Interviewer: What is the target, and where does the binder sit?

Designer: It is a probable FK506-binding protein from Corynebacterium glutamicum. An 83-residue minibinder covers a pocket lined with aromatic side chains and the loops around it. Every structure and outcome here is a computed prediction, not a measurement.

Interviewer: The target sequence is: MEKPQIELPVGPAPEDLVISDIIVGEGAEARPGGEVEVHYVGVDFETGEEFDSSWDRGQTSQFPLNGLIAGWQEGIPGMKVGGRRQLTIPPEAAYGPEGSGHPLSGRTLVFIIDLISA

The starting binder is: QRHRRRRFTDRDFERVLRALRREGLLSEEFDEAEFRRWAENFFQSGGAPPVWDPEMFRGLSVEQVERAYLVARDVIYELIMEQ

Computed backbone of the complex, before any changes:
């Protein structure tokens, strides 16, 4: 698998989490609150600017979902290993409204996530 | 299991704290215990997007808390890549 190129959705930022499968996997299913291993890239919905990438660090990220932003906790379960999923995450499910104390507060985030193990 | 990251140590955490202290970002009401849990989770996840609670840095301005995130993130990214 290779680092994806993100095509930003057209139109206004969505009010709710949007989940879109790019590739449906055939392996083990990610469960709510489970431990997953992923590759991912994240961009700002409005500007297209990349703000994070596990691909650029050369390592997958492996973690229990419970400690991550709500959009990941809601959006990753149901993925199967080998899958690629796009999440468009409103601020309420990411880092909160503007002024909430994170550099991405107030931003709608787009992630493409590859499920490597579950 | 896949290859797992080494453990996040007190020495690693002290490195994060030193960076924050150098920048003047540790307030009187800094919640060190909660911040250590956050830093350990962020390190163990390999940098995946963790929740972030600005209340760990009570007493700082919004801009200072945002800077605290960036300072901590950069040190933890270095620790992740050093493995």
């Amino acid at each position: 698998m290779e680092k994806p190129q993100i095509e930003l959705p057209v139109g206004p930022a969505p009010e709710d989490l949007v989940i879109s499968d790019i590739i449906v996997g055939e392996g083990a299913e990610a469960r709510p609150g489970g431990e997953v291993e992923v590759h991912y890239v994240g961009v700002d919905f409005e500007t297209g600017e990349e703000f994070d990438s596990s691909w650029d660090r050369g390592q997958t990220s492996q973690f229990p979902l419970n400690g991550l932003i709500a959009g990941w906790q809601e959006g990753i379960p149901g993925m199967k290993v080998g899958g690629r999923r796009q999440l468009t995450i409103p601020p309420e499910a990411a880092y909160g409204p503007e002024g909430s104390g994170h550099p991405l507060s107030g931003r709608t985030l787009v992630f493409i996530i590859d499920l490597i193990s579950a | 299991q896949r290859h797992r990251r080494r453990r996040f140590t007190d020495r690693d955490f002290e490195r994060v704290l030193r960076a924050l202290r150098r920048e003047g970002l540790l307030s009187e009401e800094f919640d060190e215990a909660e911040f250590r849990r956050w830093a350990e989770n962020f390190f163990q996840s390999g940098g995946a997007p963790p929740v972030w609670d600005p209340e760990m840095f009570r007493g700082l301005s919004v801009e200072q808390v945002e800077r605290a995130y960036l300072v901590a993130r950069d040190v933890i990214y270095e620790l992740i890549m050093e493995q």

Each round makes replacements in the best design so far. Do V51Q and W52Y damage the interface?

Designer: Yes, predicted binding suffers, so the starting design stays. Gln51 adds a hydrogen bond to the backbone of target Leu68, and Tyr52 keeps tryptophan's contacts with target Tyr95, Gly101 and His102. The smaller ring may cover that surface less well, but the contacts don't explain the loss.

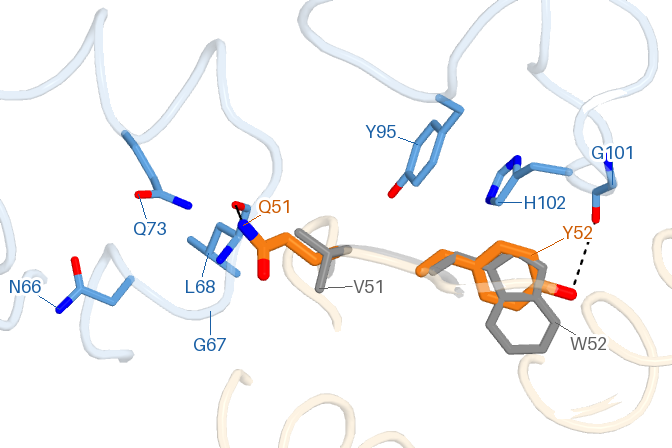
V51Q and W52Y, with old side chains gray, new ones orange, and target residues including Leu68, Tyr95 and His102 blue. Throughout, dashed lines are the polar contacts of just the one model drawn; the text follows the consensus of the predictions, so the two can differ.

Interviewer: Is the variant with R4N and G47D a stronger binder?

Designer: No, it is predicted to be weaker. Position 4 makes no lasting contact either way. Asp47 gains a salt bridge to target Arg57, but binder Arg5 and Ser45 lose hydrogen bonds to target Gln59, Thr60 and Gln62. Making room for a side chain may shift the binder.

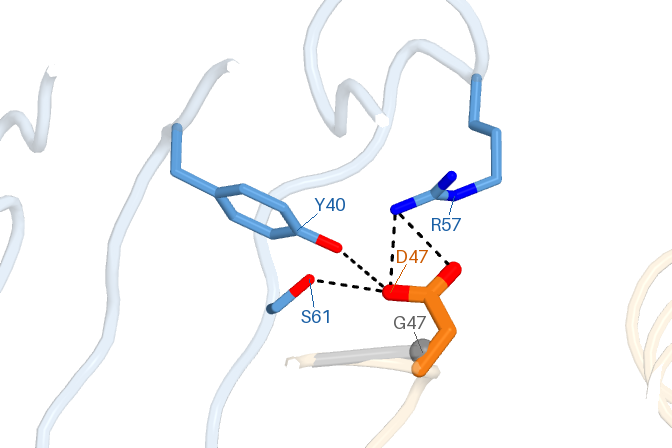
G47D with target Tyr40, Arg57 and Ser61.

Interviewer: True or false: V51K with E63A would boost affinity.

Designer: True, predicted affinity rises slightly, and both carry forward. Lys51 keeps valine's contacts with target Gly67 and Leu68 and adds a hydrogen bond to the backbone of target Asn66, which suits its long, amine-tipped chain. Position 63 is off the interface, though either replacement could be responsible.

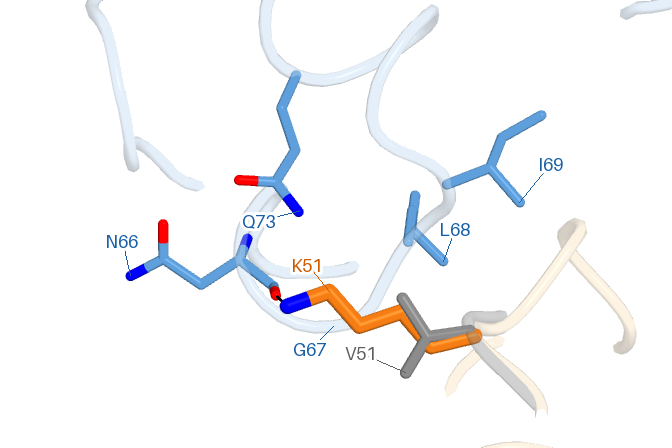
V51K with target Asn66, Gly67 and Leu68.

Interviewer: P50V with Y69L would impair recognition of the target. True?

Designer: Not true; modelled recognition improves, and both are kept. Val50 trades proline's backbone hydrogen bond to target Tyr95 for contact with target Phe63, a natural partner for a nonpolar side chain. Leu69 rests against target His102 and Pro103, as tyrosine does. This round can't separate their effects.

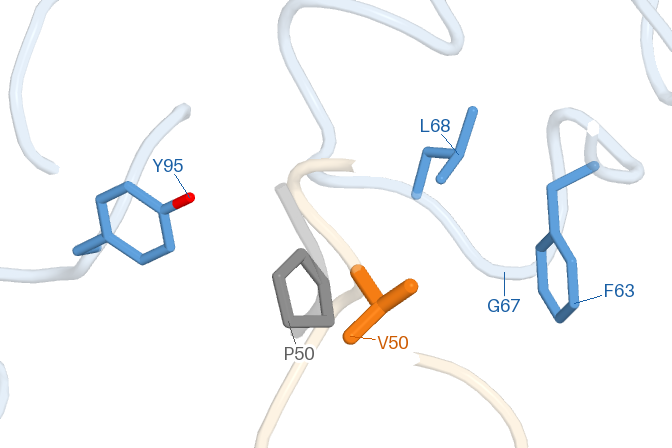
P50V with target Phe63 and Tyr95.

Interviewer: Can you tell me whether N41I and A48N damage the interface?

Designer: Yes, binding is expected to suffer. Ile41 still meets target Phe63. Asn48 only grazes the pocket around target Tyr40, Leu68 and Trp72, while binder Ser45 and Gly46 lose backbone hydrogen bonds. A polar amide may be poorly satisfied in such nonpolar surroundings.

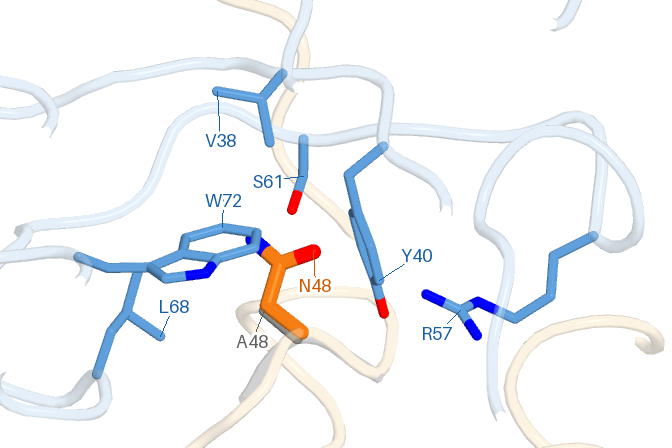
A48N with target Tyr40, Leu68 and Trp72.

Interviewer: Do V62E and L70W make a stronger binder?

Designer: No, a weaker one in the prediction. Glu62 and Trp70 still touch target Gly99 and Pro103 respectively, but binder Glu66 loses its hold on target Gly101. The added charge or bulk may unseat the binder's third helix from this loop.

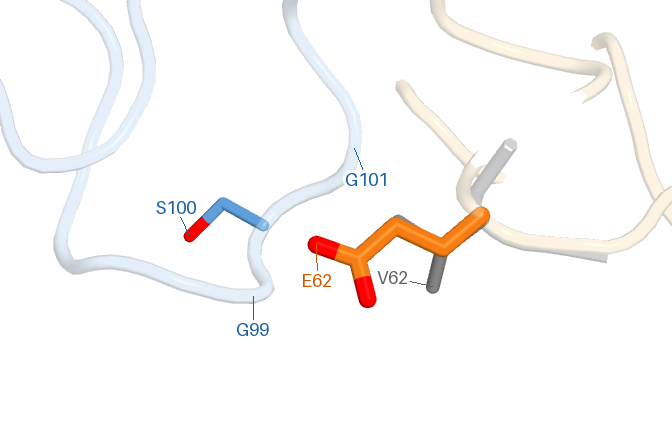
V62E with target Gly99, Ser100 and Gly101.

Interviewer: True or false: R11A with L69Y would raise affinity.

Designer: True, computed affinity goes up, and both carry forward. Position 11 has no steady contact, and the restored Tyr69 lies against target His102 and Pro103. Binder Trp52 regains a hydrogen bond to target Gly101, and binder Ile80 reaches target Gln59. An aromatic ring may suit histidine and proline better than leucine does, but R11A could also contribute.

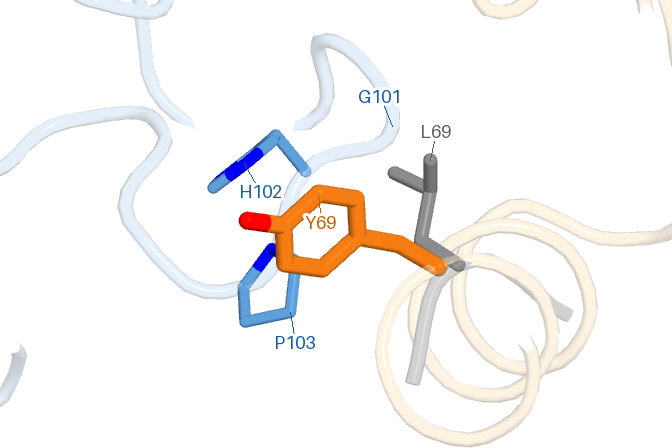
L69Y with target Gly101, His102 and Pro103.

Interviewer: S45R with G46A would impair recognition. True?

Designer: Not true; predicted recognition stays steady, and a tie leaves the best design so far in place. Arg45 gives up a backbone hydrogen bond with target Gln62 but reaches target Pro64, Asn66 and Leu68. Ala46 exchanges a bond to target Ser61 for contact with target Thr60. Gains and losses seem to cancel.

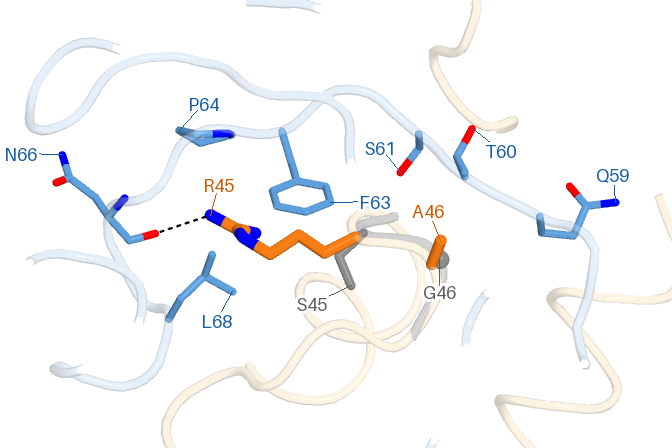
S45R and G46A with target Thr60, Ser61, Phe63 and Asn66.

Interviewer: Do N41L and Y77W harm the interface?

Designer: No, binding is predicted to hold. Leu41 shifts from target Phe63 to target Pro64 and Gly67. Trp77 loses tyrosine's hydrogen bonds to target Asp52 and Arg57 but still lies against that arginine, so the ring may matter more than the hydroxyl.

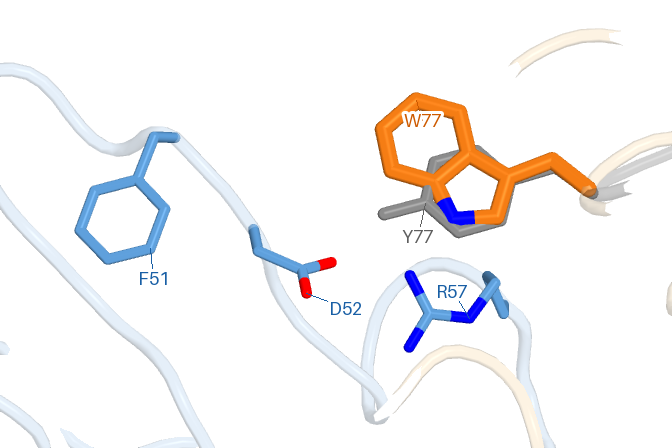
Y77W with target Phe51, Asp52 and Arg57.

Interviewer: Is the variant with V62Y and L70M stronger than the best design so far?

Designer: No, it is modelled as equivalent. Tyr62 spreads from target Gly99 onto Ser100 and Gly101, and Met70 stays on target Pro103. Those small loop residues probably offer a large ring little to bury.

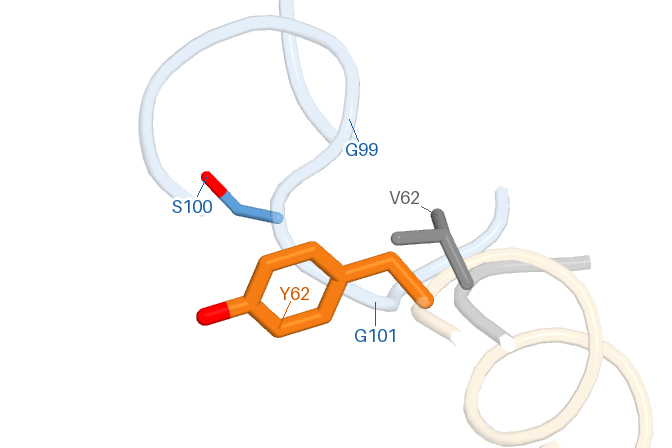
V62Y with target Gly99, Ser100 and Gly101.

Interviewer: True or false: G47Y with V50Y would boost affinity.

Designer: False; predicted affinity falls sharply. Tyr47 keeps its backbone hydrogen bonds and leans on target Arg57, while Tyr50 leaves target Phe63 for Gly67, Leu68 and Tyr95. Binder Arg5 and Asn41 lose their contacts. Two bulky rings may be more than this loop can seat.

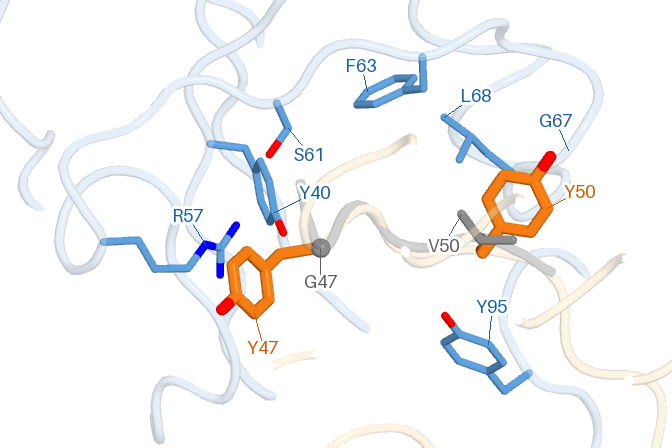
G47Y and V50Y with target Tyr40, Arg57, Phe63 and Leu68.

Interviewer: V50L with K51V would impair recognition. True?

Designer: Not true; computed recognition is steady. Leu50 touches target Leu68 as well as Phe63, while Val51 retains only the backbone hydrogen bond with target Gly67. The longer leucine may offset what lysine's removal costs.

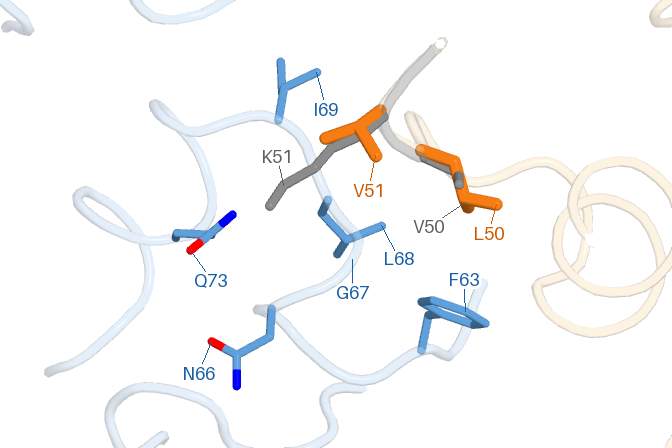
V50L and K51V with target Phe63, Gly67 and Leu68.

Interviewer: Would N41R and V50L damage the interface?

Designer: No, modelled binding holds. Both positions let go of target Phe63: Arg41 finds no steady partner, and the Leu50 backbone bonds to target Tyr95. Those particular phenylalanine contacts appear replaceable.

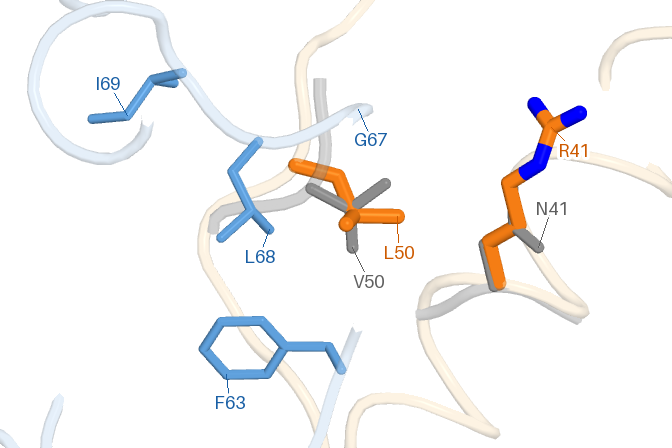
N41R and V50L with target Phe63, Gly67 and Leu68.

Interviewer: Do V50I and V65K give a stronger binder?

Designer: No, an equivalent one by prediction. Ile50 meets target Phe63 as valine does, which fits their similar branched shapes. Lys65 stays against target Gly101, with no partner for its charge.

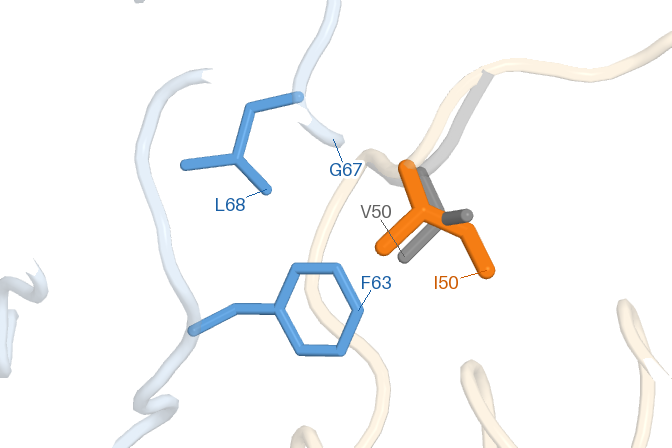
V50I with target Phe63, Gly67 and Leu68.

Interviewer: True or false: G47E with V65N would increase affinity.

Designer: False; computed affinity drops steeply. Glu47 forms no salt bridge with target Arg57 and loses the backbone bond to it, while binder Arg5 and Asn41 disengage. Asn65 still touches target Gly101. Every design replacing Gly47 fares worse, suggesting there is little room for a side chain, though each carries a second replacement.

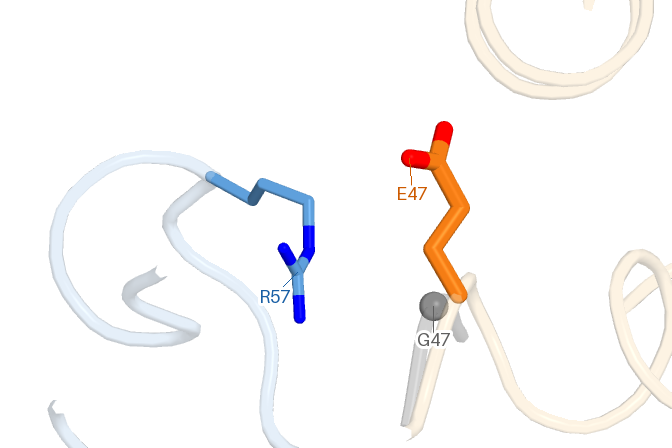
G47E with target Arg57.

Interviewer: K51P with V62E would impair recognition. True?

Designer: True, recognition is predicted to suffer. Pro51 has neither a backbone NH nor an amine, and the hydrogen bonds to target Gly67 and Asn66 disappear. Glu62 gains a bond to the backbone of target Gly99, yet this is the second setback involving it. Either replacement could be responsible.

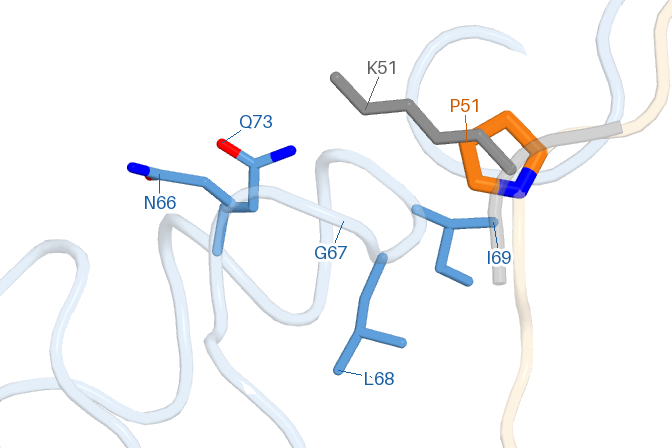
K51P with target Asn66, Gly67 and Leu68.

Interviewer: Do H3Y and R5H damage the interface?

Designer: No, binding is expected to hold. Tyr3 loses a faint contact with target Gln62, and His5 bonds to target Gln59 but no longer to Thr60. Binder Arg4 picks up target Glu37 and Gln62, so this tail seems able to swap partners.

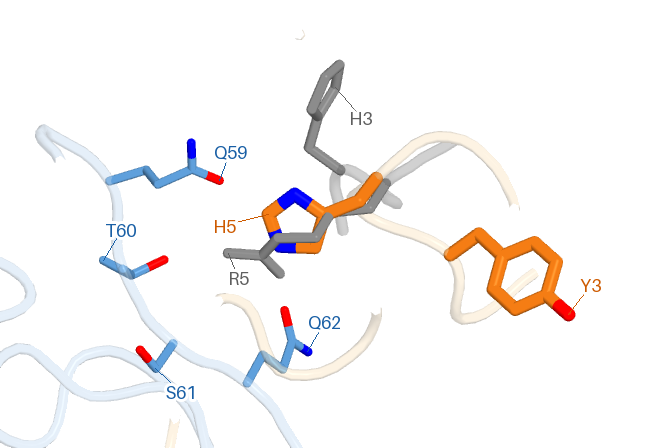
H3Y and R5H with target Gln59, Thr60 and Gln62.

Interviewer: Is the variant with V50L and K51P a stronger binder?

Designer: No, it is predicted to be equivalent. Leu50 leaves target Phe63 and only brushes the pocket. Pro51 again loses lysine's hydrogen bonds but nestles against target Leu68 and Ile69. Proline is tolerated here, which casts suspicion on Glu62 in the earlier pairing, unless Leu50 compensates.

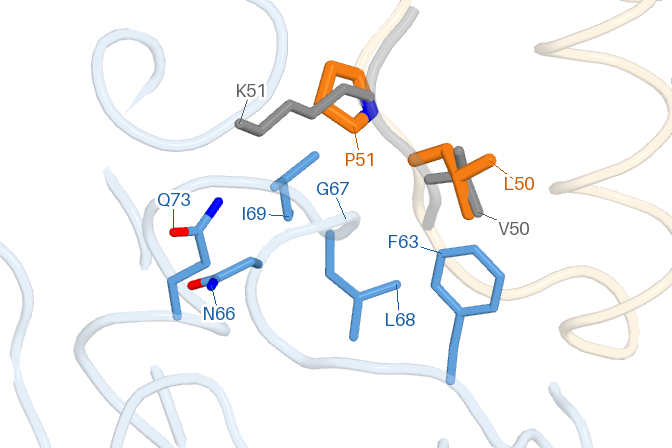
V50L and K51P with target Phe63, Leu68 and Ile69.

Interviewer: True or false: Q44H with P49L would boost affinity.

Designer: False; modelled affinity goes down. His44, like glutamine, only skims target Gln62. Leu49 keeps proline's contacts with target Ile69 and Trp72 and adds target Tyr40 and Phe111, so contacts don't explain the loss. Proline's rigid ring may hold the loop in shape.

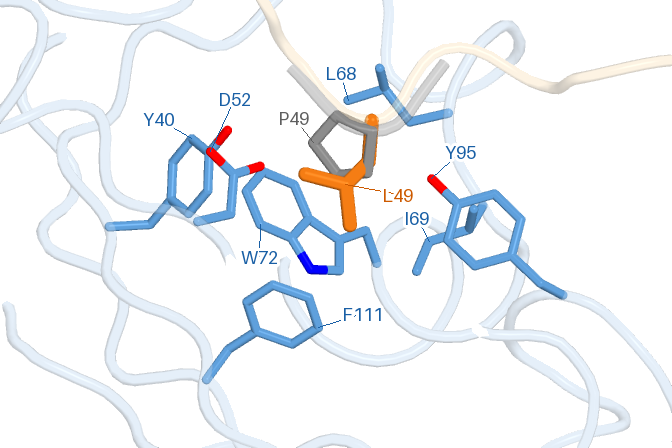
P49L with target Tyr40, Ile69, Trp72 and Phe111.

Interviewer: Which design is best overall?

Designer: The one from round seven, predicted to bind far better than the start, with a confidently modelled interface. It carries R11A, P50V, V51K and E63A, with Tyr69 restored.

Its sequence is: QRHRRRRFTDADFERVLRALRREGLLSEEFDEAEFRRWAENFFQSGGAPVKWDPEMFRGLSVAQVERAYLVARDVIYELIMEQ

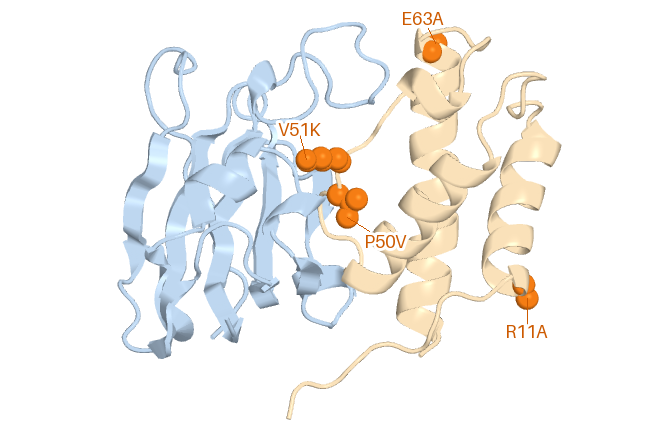
The final complex, with the target pale blue, the binder pale orange, and side chains that differ from the start as orange spheres.

Interviewer: What does this target want from a binder?

Designer: The predictions favor a compact loop in the pocket, held largely by backbone hydrogen bonds from binder positions 45 to 51. They favor Gly47 beside target Tyr40 and Arg57, a small Ala48, and Pro49 against target Ile69 and Trp72. Binder position 50 accepts valine, leucine or isoleucine. Binder Lys51 reaches target Asn66, though valine or proline ties with it alongside Leu50.

Around the pocket, they favor aromatic rings: binder Trp52 and Tyr69 at target His102, and tyrosine or tryptophan at binder position 77 against target Arg57. The binder's tail and position 41 look permissive.

They disfavor any side chain tried at binder position 47 and, less clearly, Asn48, Leu49, Tyr52 and Glu62. Because replacements come in pairs, these preferences are inferences. An added contact or salt bridge is no guarantee of better predicted binding, and preserving the loop's fit seems to matter more.